Engineer: The target is a DUF4926 domain-containing protein from a Rubrobacteraceae bacterium.

Target sequence: MAKTSATYRELEMVAIPEGIPELGIEAGTMGAIATVYDDGRMLDVEASREDGVTIGFVDLKVAEDGSLKLIAFTPFGSP

Starting minibinder: SKQIVFVNPSPEEIIEFLRVKIEAYKKNGDEKSAERYEEVLKLFLEDGLGSNVYEVDGIRFAIEVQ

Computed backbone of the complex, before any changes:
Amino acid sequence: MAKTSATYRELEMVAIPEGIPELGIEAGTMGAIATVYDDGRMLDVEASREDGVTIGFVDLKVAEDGSLKLIAFTPFGSP
Amino acid sequence: SKQIVFVNPSPEEIIEFLRVKIEAYKKNGDEKSAERYEEVLKLFLEDGLGSNVYEVDGIRFAIEVQ
Repeated sequence: MAKTSATYRELEMVAIPEGIPELGIEAGTMGAIATVYDDGRMLDVEASREDGVTIGFVDLKVAEDGSLKLIAFTPFGSP
Repeated sequence: SKQIVFVNPSPEEIIEFLRVKIEAYKKNGDEKSAERYEEVLKLFLEDGLGSNVYEVDGIRFAIEVQ
């Protein structure tokens, strides 16, 4: 039986797998899934401070084992 | 303008990301964004990792290596 791990849905929280110094966040920082795309293989995740202020968005790839890989990020308020 | 920063990119990962985004924009009916990303993909395929920044029609794509 193939091991298909996680199915990710909008509004669920996920841990961002790596730190992003440009956003001031550490690995394991929680973000909210804003969009699930590419048939569930990609997540667009909103990263926020603990006070709810949006820091930016990250694009995560869902690996075959269900783990998340950081592909790209977009700082909030970029011109 | 919009900035998108890639993390630890390989050429294959960048190409895959761009193609997935193009398809997502087409599915959502946003043909203008799809065309912008197609042009970035075209420039990337011509240049590879020779440049750290690509700019197309107000969108800046930056490559960051950790």

Every structure and binding effect here is computed, not measured.

The first candidate changes the binder's Ile4→Val. What is the expected effect on binding?

Analyst: It is expected to enhance binding, so this candidate becomes the parent. Either side chain, on the binder's first strand, only grazes the target's Ala72, Phe73 and Thr74, so the contacts don't explain the gain.

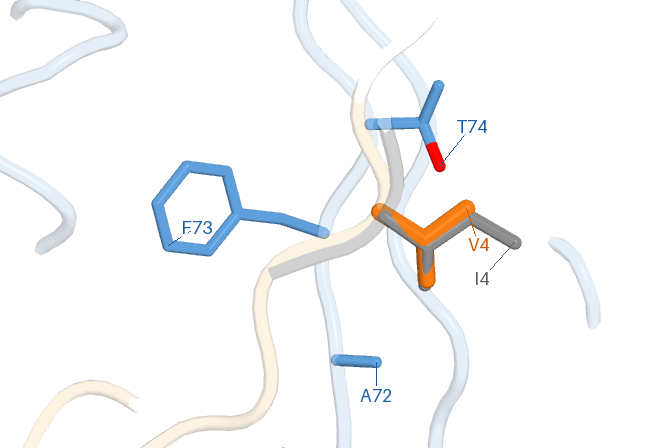
Ile4→Val beside the target's Ala72, Phe73 and Thr74, with the old side chain gray, the new one orange and target residues blue. These views use one predicted model apiece and draw its polar contacts as dashes; only those that persist from model to model count as bonds in the text.

Engineer: Does Phe6→Ile, on the same strand, strengthen or weaken the complex?

Analyst: Neither, by prediction, and the parent stays. Phenylalanine rests against the target's Ala72, while isoleucine only brushes Ile71 and Ala72. Other contacts reshuffle, including a new salt bridge from binder Lys21 to target Asp44, which may offset the lost packing.

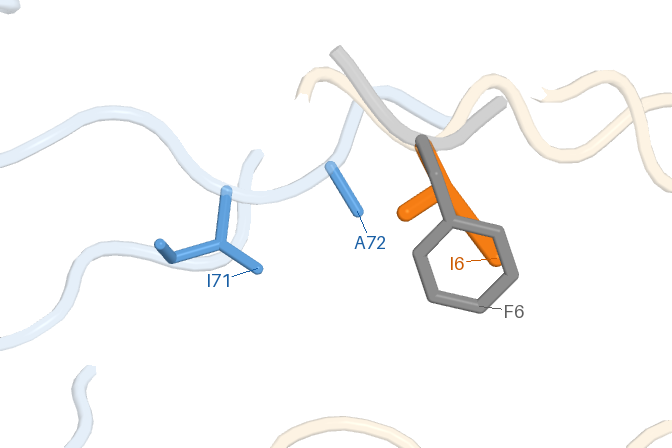
Phe6→Ile with the target's Ile71 and Ala72.

Engineer: Any binding benefit from Asn8→Thr?

Analyst: Yes, a predicted benefit, and we keep it. Asparagine has no stable target contact, whereas threonine packs against the target's Ile71 and forms a backbone hydrogen bond with it. Threonine's branched side chain favors strands, which plausibly helps the two proteins' strands pair here, although binder Val5 and Val7 lose their packing on target Phe73.

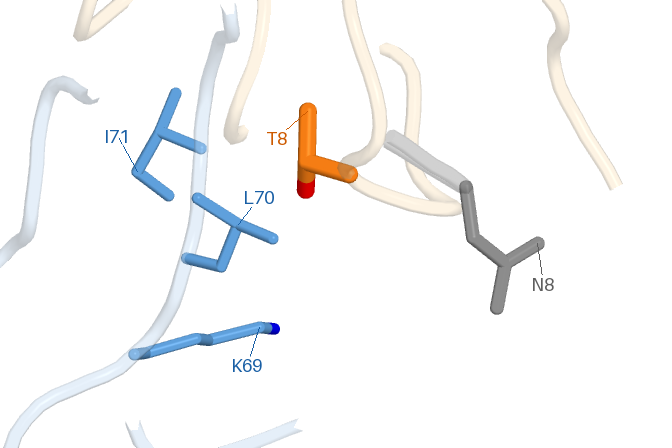
Asn8→Thr with the target's Lys69, Leu70 and Ile71.

Engineer: What should we expect from Val7→Ile next door?

Analyst: Essentially no effect on predicted binding, so valine stays. Both residues touch the target's Ile20 and Leu70 and hydrogen-bond to the backbone of Ile71. The larger side chain finds no new partner and no longer packs against Ile71.

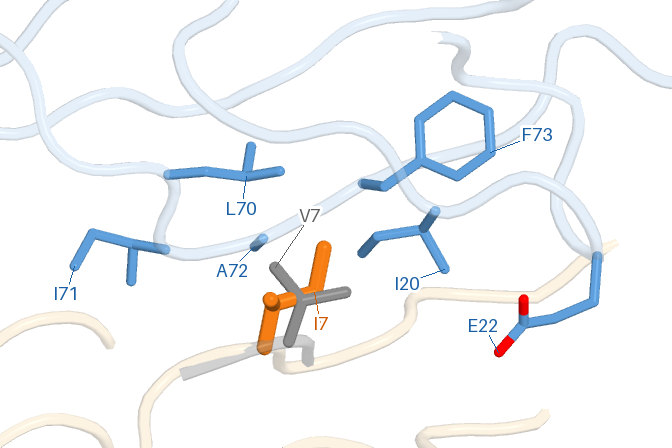
Val7→Ile with the target's Ile20, Glu22 and Leu70 through Phe73.

Engineer: Is the complex stronger or weaker with Val20→Ile, in the binder's first helix?

Analyst: Weaker in the model, and the parent stands. Isoleucine lies against the target's Tyr37 and Asp38 just as valine does, but the binder shifts position. Perhaps the extra bulk is awkward in this parent's arrangement.

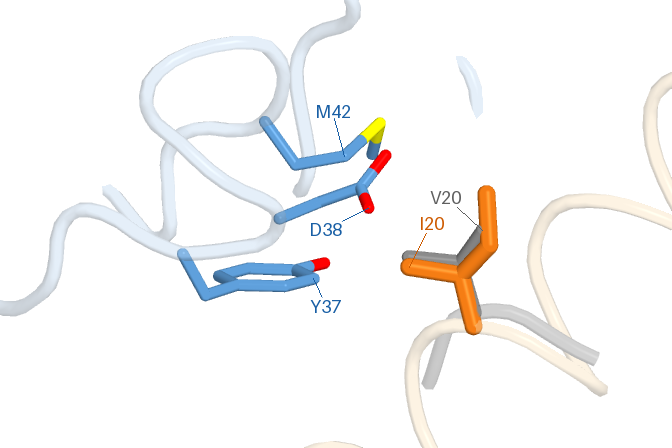
Val20→Ile with the target's Tyr37, Asp38 and Met42.

Engineer: Does binding benefit from Pro9→Ala together with Val20→Ile?

Analyst: Yes, a benefit is predicted, and both carry forward. Binder Ile20 now reaches the target's Met42 as well as Tyr37 and Asp38. Position 9, on the first strand, trades a faint touch on target Lys69 for one on Ile71.

The strand also realigns. Binder Phe6 takes over Val5's backbone hydrogen bond to target Phe73 and packs against it, Gln3 meets target Thr74, and Val7 loses its bond to target Ile71. Since Ile20 alone scores worse, removing the rigid proline may let the binder accommodate it, but Ala9 is not tested alone.

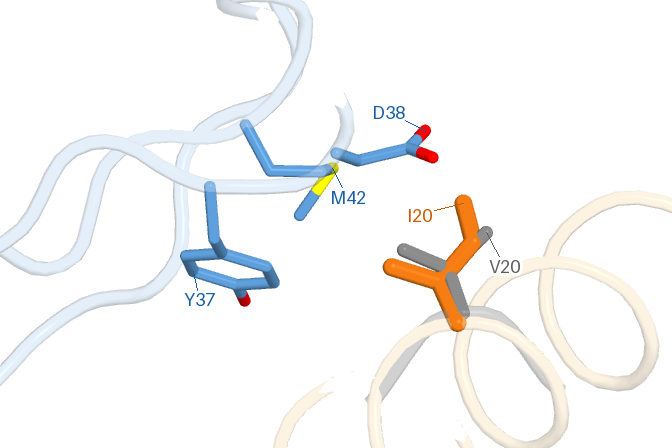
Val20→Ile in the candidate that also has Pro9→Ala, with the target's Tyr37, Asp38 and Met42.

Engineer: What is the expected effect of Phe17→Pro, in the first helix?

Analyst: It is expected to diminish binding sharply, so we drop it. The phenylalanine covers the target's Met42, Asp59, Ile71 and Ala72, while proline reaches only Ile71. The binder moves, and its Val5 reclaims the bond to target Phe73. Losing a broad hydrophobic surface and distorting the helix probably both contribute.

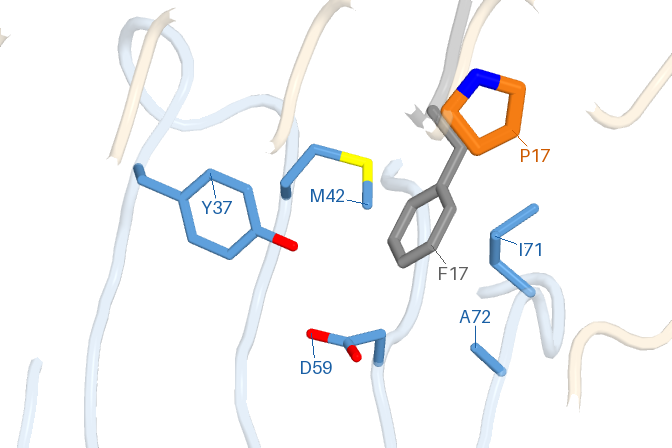
Phe17→Pro with the target's Tyr37, Met42, Asp59, Ile71 and Ala72.

Engineer: Does Lys21→Arg, one helical turn along, strengthen or weaken the complex?

Analyst: It does neither in the prediction, so lysine stays. Lysine lies against the target's Tyr37 and forms a salt bridge with Asp59. Arginine keeps both, adding a hydrogen bond to Tyr37 and a salt bridge to Asp44. Either long, positive side chain seems sufficient.

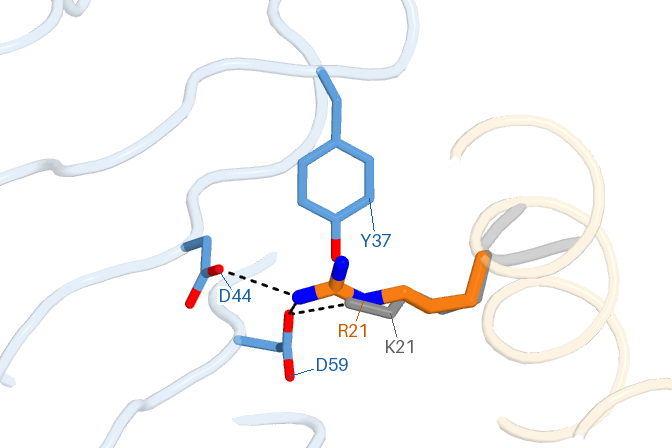
Lys21→Arg with the target's Tyr37, Asp44 and Asp59.

Engineer: Any benefit from combining Glu16→Pro and Phe17→Leu?

Analyst: None. The pair is a major predicted liability and is discarded. Proline touches the target's Tyr37 but gives up glutamate's salt bridge with Lys61. Leucine keeps the target's Asp59 and Ile71 but misses Met42 and Ala72. Binder Glu13 also switches from target Lys69 to Lys61. Lost charge, reduced packing and a strained helix are all plausible causes, and this candidate can't separate them.

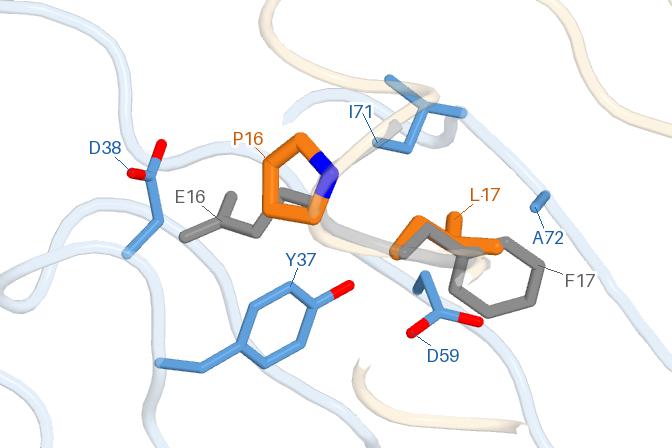
Glu16→Pro and Phe17→Leu, with the old binder overlaid on the new pose, beside the target's Tyr37, Asp38, Asp59, Ile71 and Ala72.

Engineer: How is Val4→Asn expected to affect binding?

Analyst: Hardly at all, by prediction, so the parent keeps valine. Both residues merely skim the target's Phe73, Thr74 and Pro75. With so little contact, a polar side chain appears as acceptable as a nonpolar one.

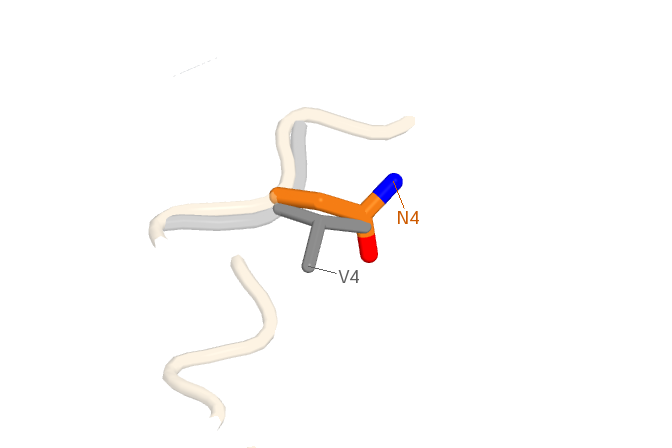
Val4→Asn, with no target residue near enough to be drawn.

Engineer: Does Glu16→Arg make for a stronger or weaker complex?

Analyst: A much weaker one in the model, and it is set aside. Reversing the charge breaks the salt bridge to the target's Lys61. Arginine pairs with the target's Asp38 instead, but sits near its positive Arg41. Binder Glu13 picks up Lys61, apparently without making up the loss. This spot seems to suit an acid.

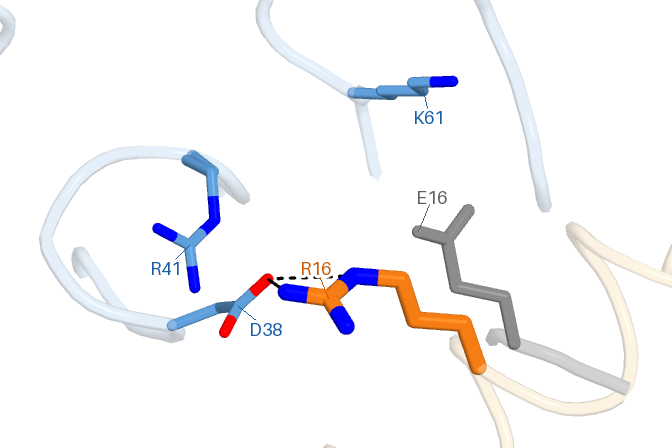
Glu16→Arg with the target's Asp38, Arg41 and Lys61.

Engineer: Is there a binding benefit from Gln3→Met?

Analyst: No predicted benefit and no harm, so glutamine stays. Near the start of the binder's first strand, both side chains lean on the target's Thr74. They are similar in length, and that contact seems indifferent to a polar tip.

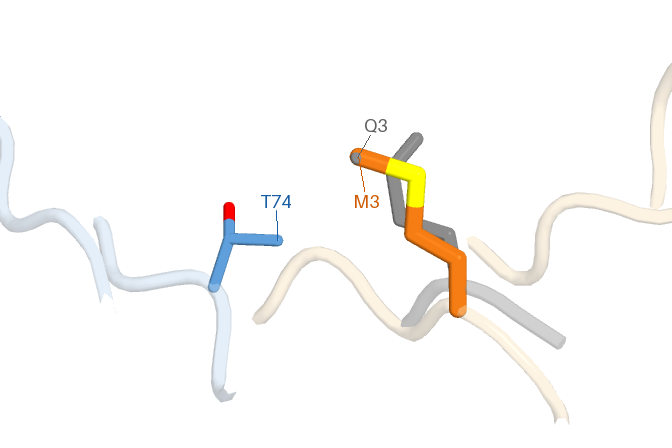
Gln3→Met with the target's Thr74.

Engineer: What effect is expected from Phe6→Tyr?

Analyst: No appreciable effect on binding is expected, and the parent is unchanged. Tyrosine preserves the backbone hydrogen bond to the target's Phe73 and the packing against Phe73 and Pro75. Its added hydroxyl gains no steady partner.

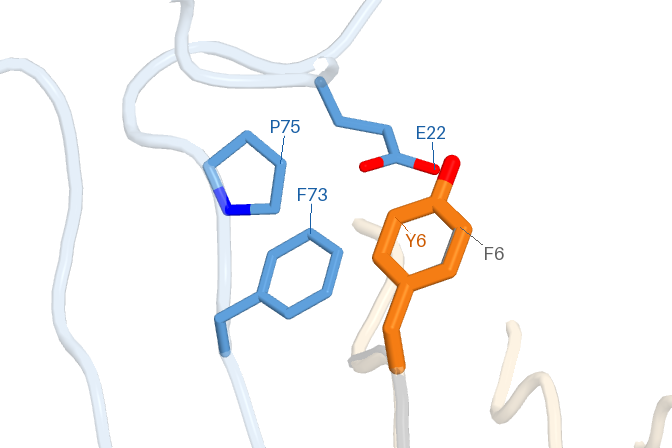
Phe6→Tyr with the target's Glu22, Phe73 and Pro75.

Engineer: Does Glu13→Arg, early in the first helix, strengthen or weaken the complex?

Analyst: It is predicted to weaken it, so glutamate stays. The salt bridge with the target's Lys69 gives way to two positive charges close together. Replacing attraction with repulsion is the likely cost.

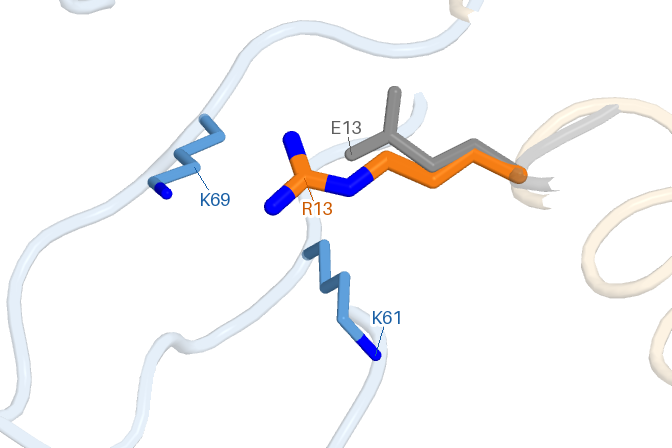
Glu13→Arg with the target's Lys61 and Lys69.

Engineer: Any gain in binding from Lys21→Leu?

Analyst: None. It is a severe liability in the model and goes no further. Leucine still lies against the target's Tyr37 but cannot form the salt bridge with Asp59. Given that arginine is tolerated, the positive charge looks important, and hydrophobic contact alone seems a poor substitute.

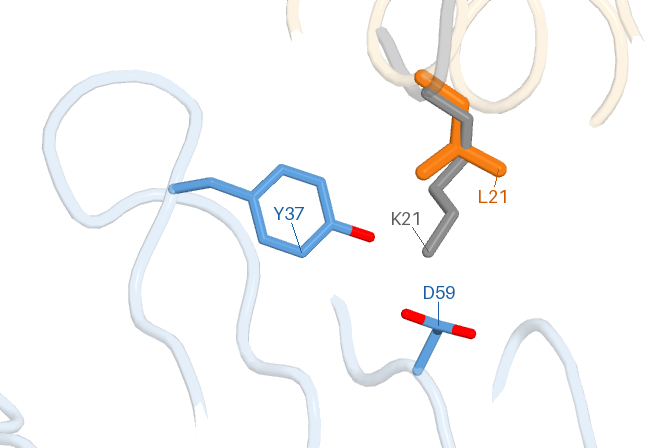
Lys21→Leu with the target's Tyr37 and Asp59.

Engineer: What should Thr8→Asn plus Glu35→Lys do to binding?

Analyst: They are expected to diminish it greatly, and neither is kept. Restoring asparagine replaces the backbone bond to the target's Ile71 with hydrogen bonds to Glu18 and Lys69. The bond to target Phe73 also slips from binder Phe6 back to Val5. Position 35, in the second helix, has no stable target contact either way. The earlier gain with threonine makes position 8 the likelier cause, but an indirect effect of Lys35 can't be excluded.

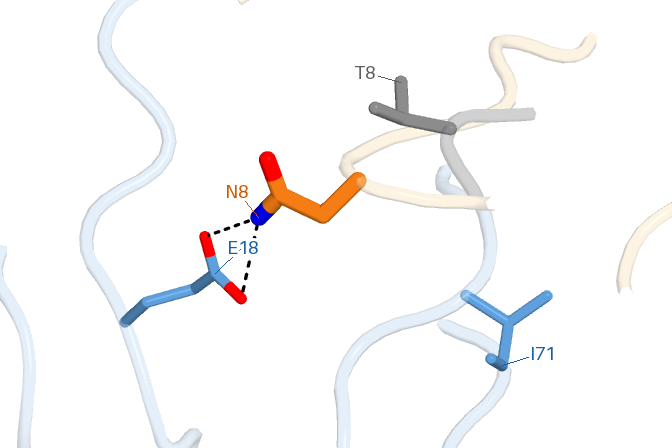
Thr8→Asn with the target's Glu18 and Ile71.

Engineer: Is the complex strengthened or weakened by Lys21→Asn?

Analyst: Weakened, according to the prediction, though less than with leucine, and lysine stays. Asparagine hydrogen-bonds to the target's Tyr37 but loses the packing there and the salt bridge to Asp59. A neutral polar group may suit this acidic neighborhood better than a hydrocarbon, yet it still falls short of a positive charge.

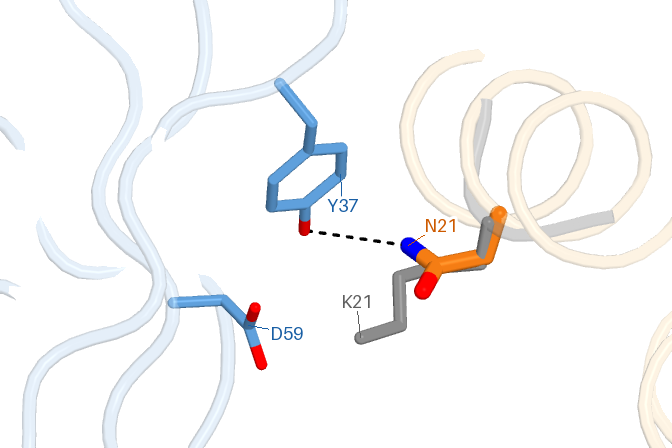
Lys21→Asn with the target's Tyr37 and Asp59.

Engineer: Do Glu13→Met and Glu16→Arg together bring any benefit?

Analyst: None. They carry a large predicted penalty, so the parent stands. The salt bridges to the target's Lys69 and Lys61 both vanish. Methionine finds no lasting contact, and arginine again sits near the target's Arg41. Arg16 is already very costly alone, so methionine's share is unclear.

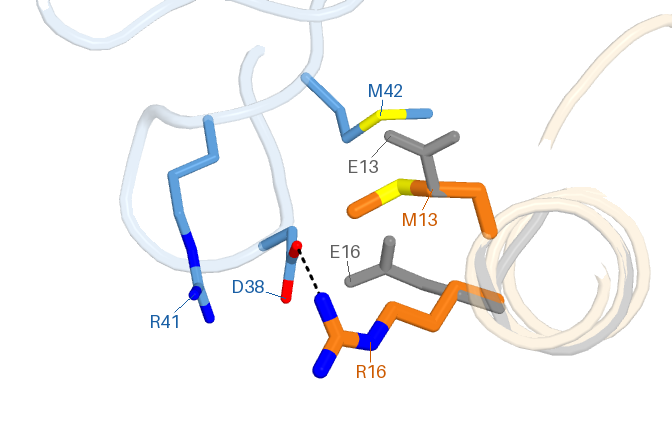
Glu13→Met and Glu16→Arg, with the old binder overlaid on the new pose, beside the target's Asp38, Arg41 and Met42.

Engineer: What is the expected effect of Phe6→Pro?

Analyst: It is expected to diminish binding heavily, and it is rejected. The backbone bond to the target's Phe73 and the packing on Phe73 and Pro75 disappear. The binder adopts a different pose, with proline just grazing the target's Glu18 and Ile20. Proline has no backbone NH and fits strands poorly, so it probably disrupts the pairing.

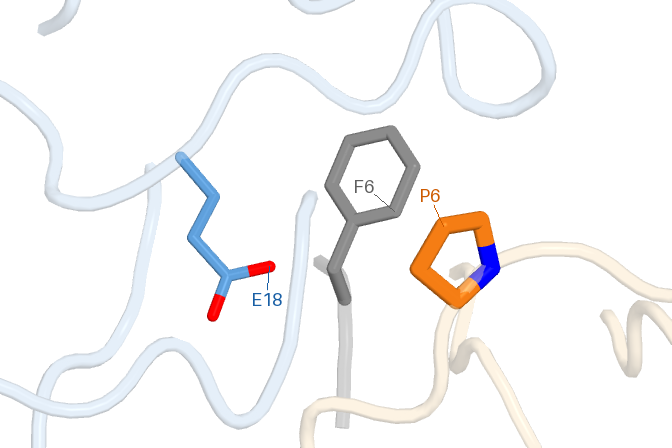
Phe6→Pro, with the old binder overlaid on the new pose, beside the target's Glu18.

Engineer: Which design comes out best overall?

Analyst: The one carrying Ile4→Val, Asn8→Thr, Pro9→Ala and Val20→Ile. Its predicted binding is far better than the starting design's, and its interface is modelled with confidence.

Final sequence: SKQVVFVTASPEEIIEFLRIKIEAYKKNGDEKSAERYEEVLKLFLEDGLGSNVYEVDGIRFAIEVQ

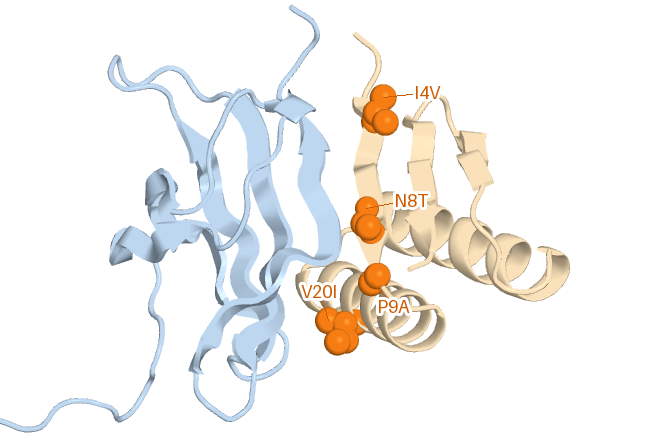
The whole final complex, with the target pale blue, the binder pale orange and the side chains that differ from the start as orange spheres.

Engineer: So what does this target want from a binder?

Analyst: The predictions favor a strand that pairs with the target's backbone, with a helix packed alongside. On the strand, binder position 6 bonds to target Phe73 and does equally well with phenylalanine or tyrosine, while threonine at 8 bonds to target Ile71. Positions 3 and 4 look more permissive.

On the helix, they favor phenylalanine at 17, over the target's Met42, Ile71 and Ala72. Isoleucine at 20 fits against the target's Tyr37 and Met42, but helps only in company with alanine at 9. Charges should complement the target's: glutamates at 13 and 16 for Lys69 and Lys61, and lysine or arginine at 21 for Asp59.

The predictions argue against arginine at 13 or 16, a neutral residue at 21, and proline within the pairing strand or the middle of the contact helix.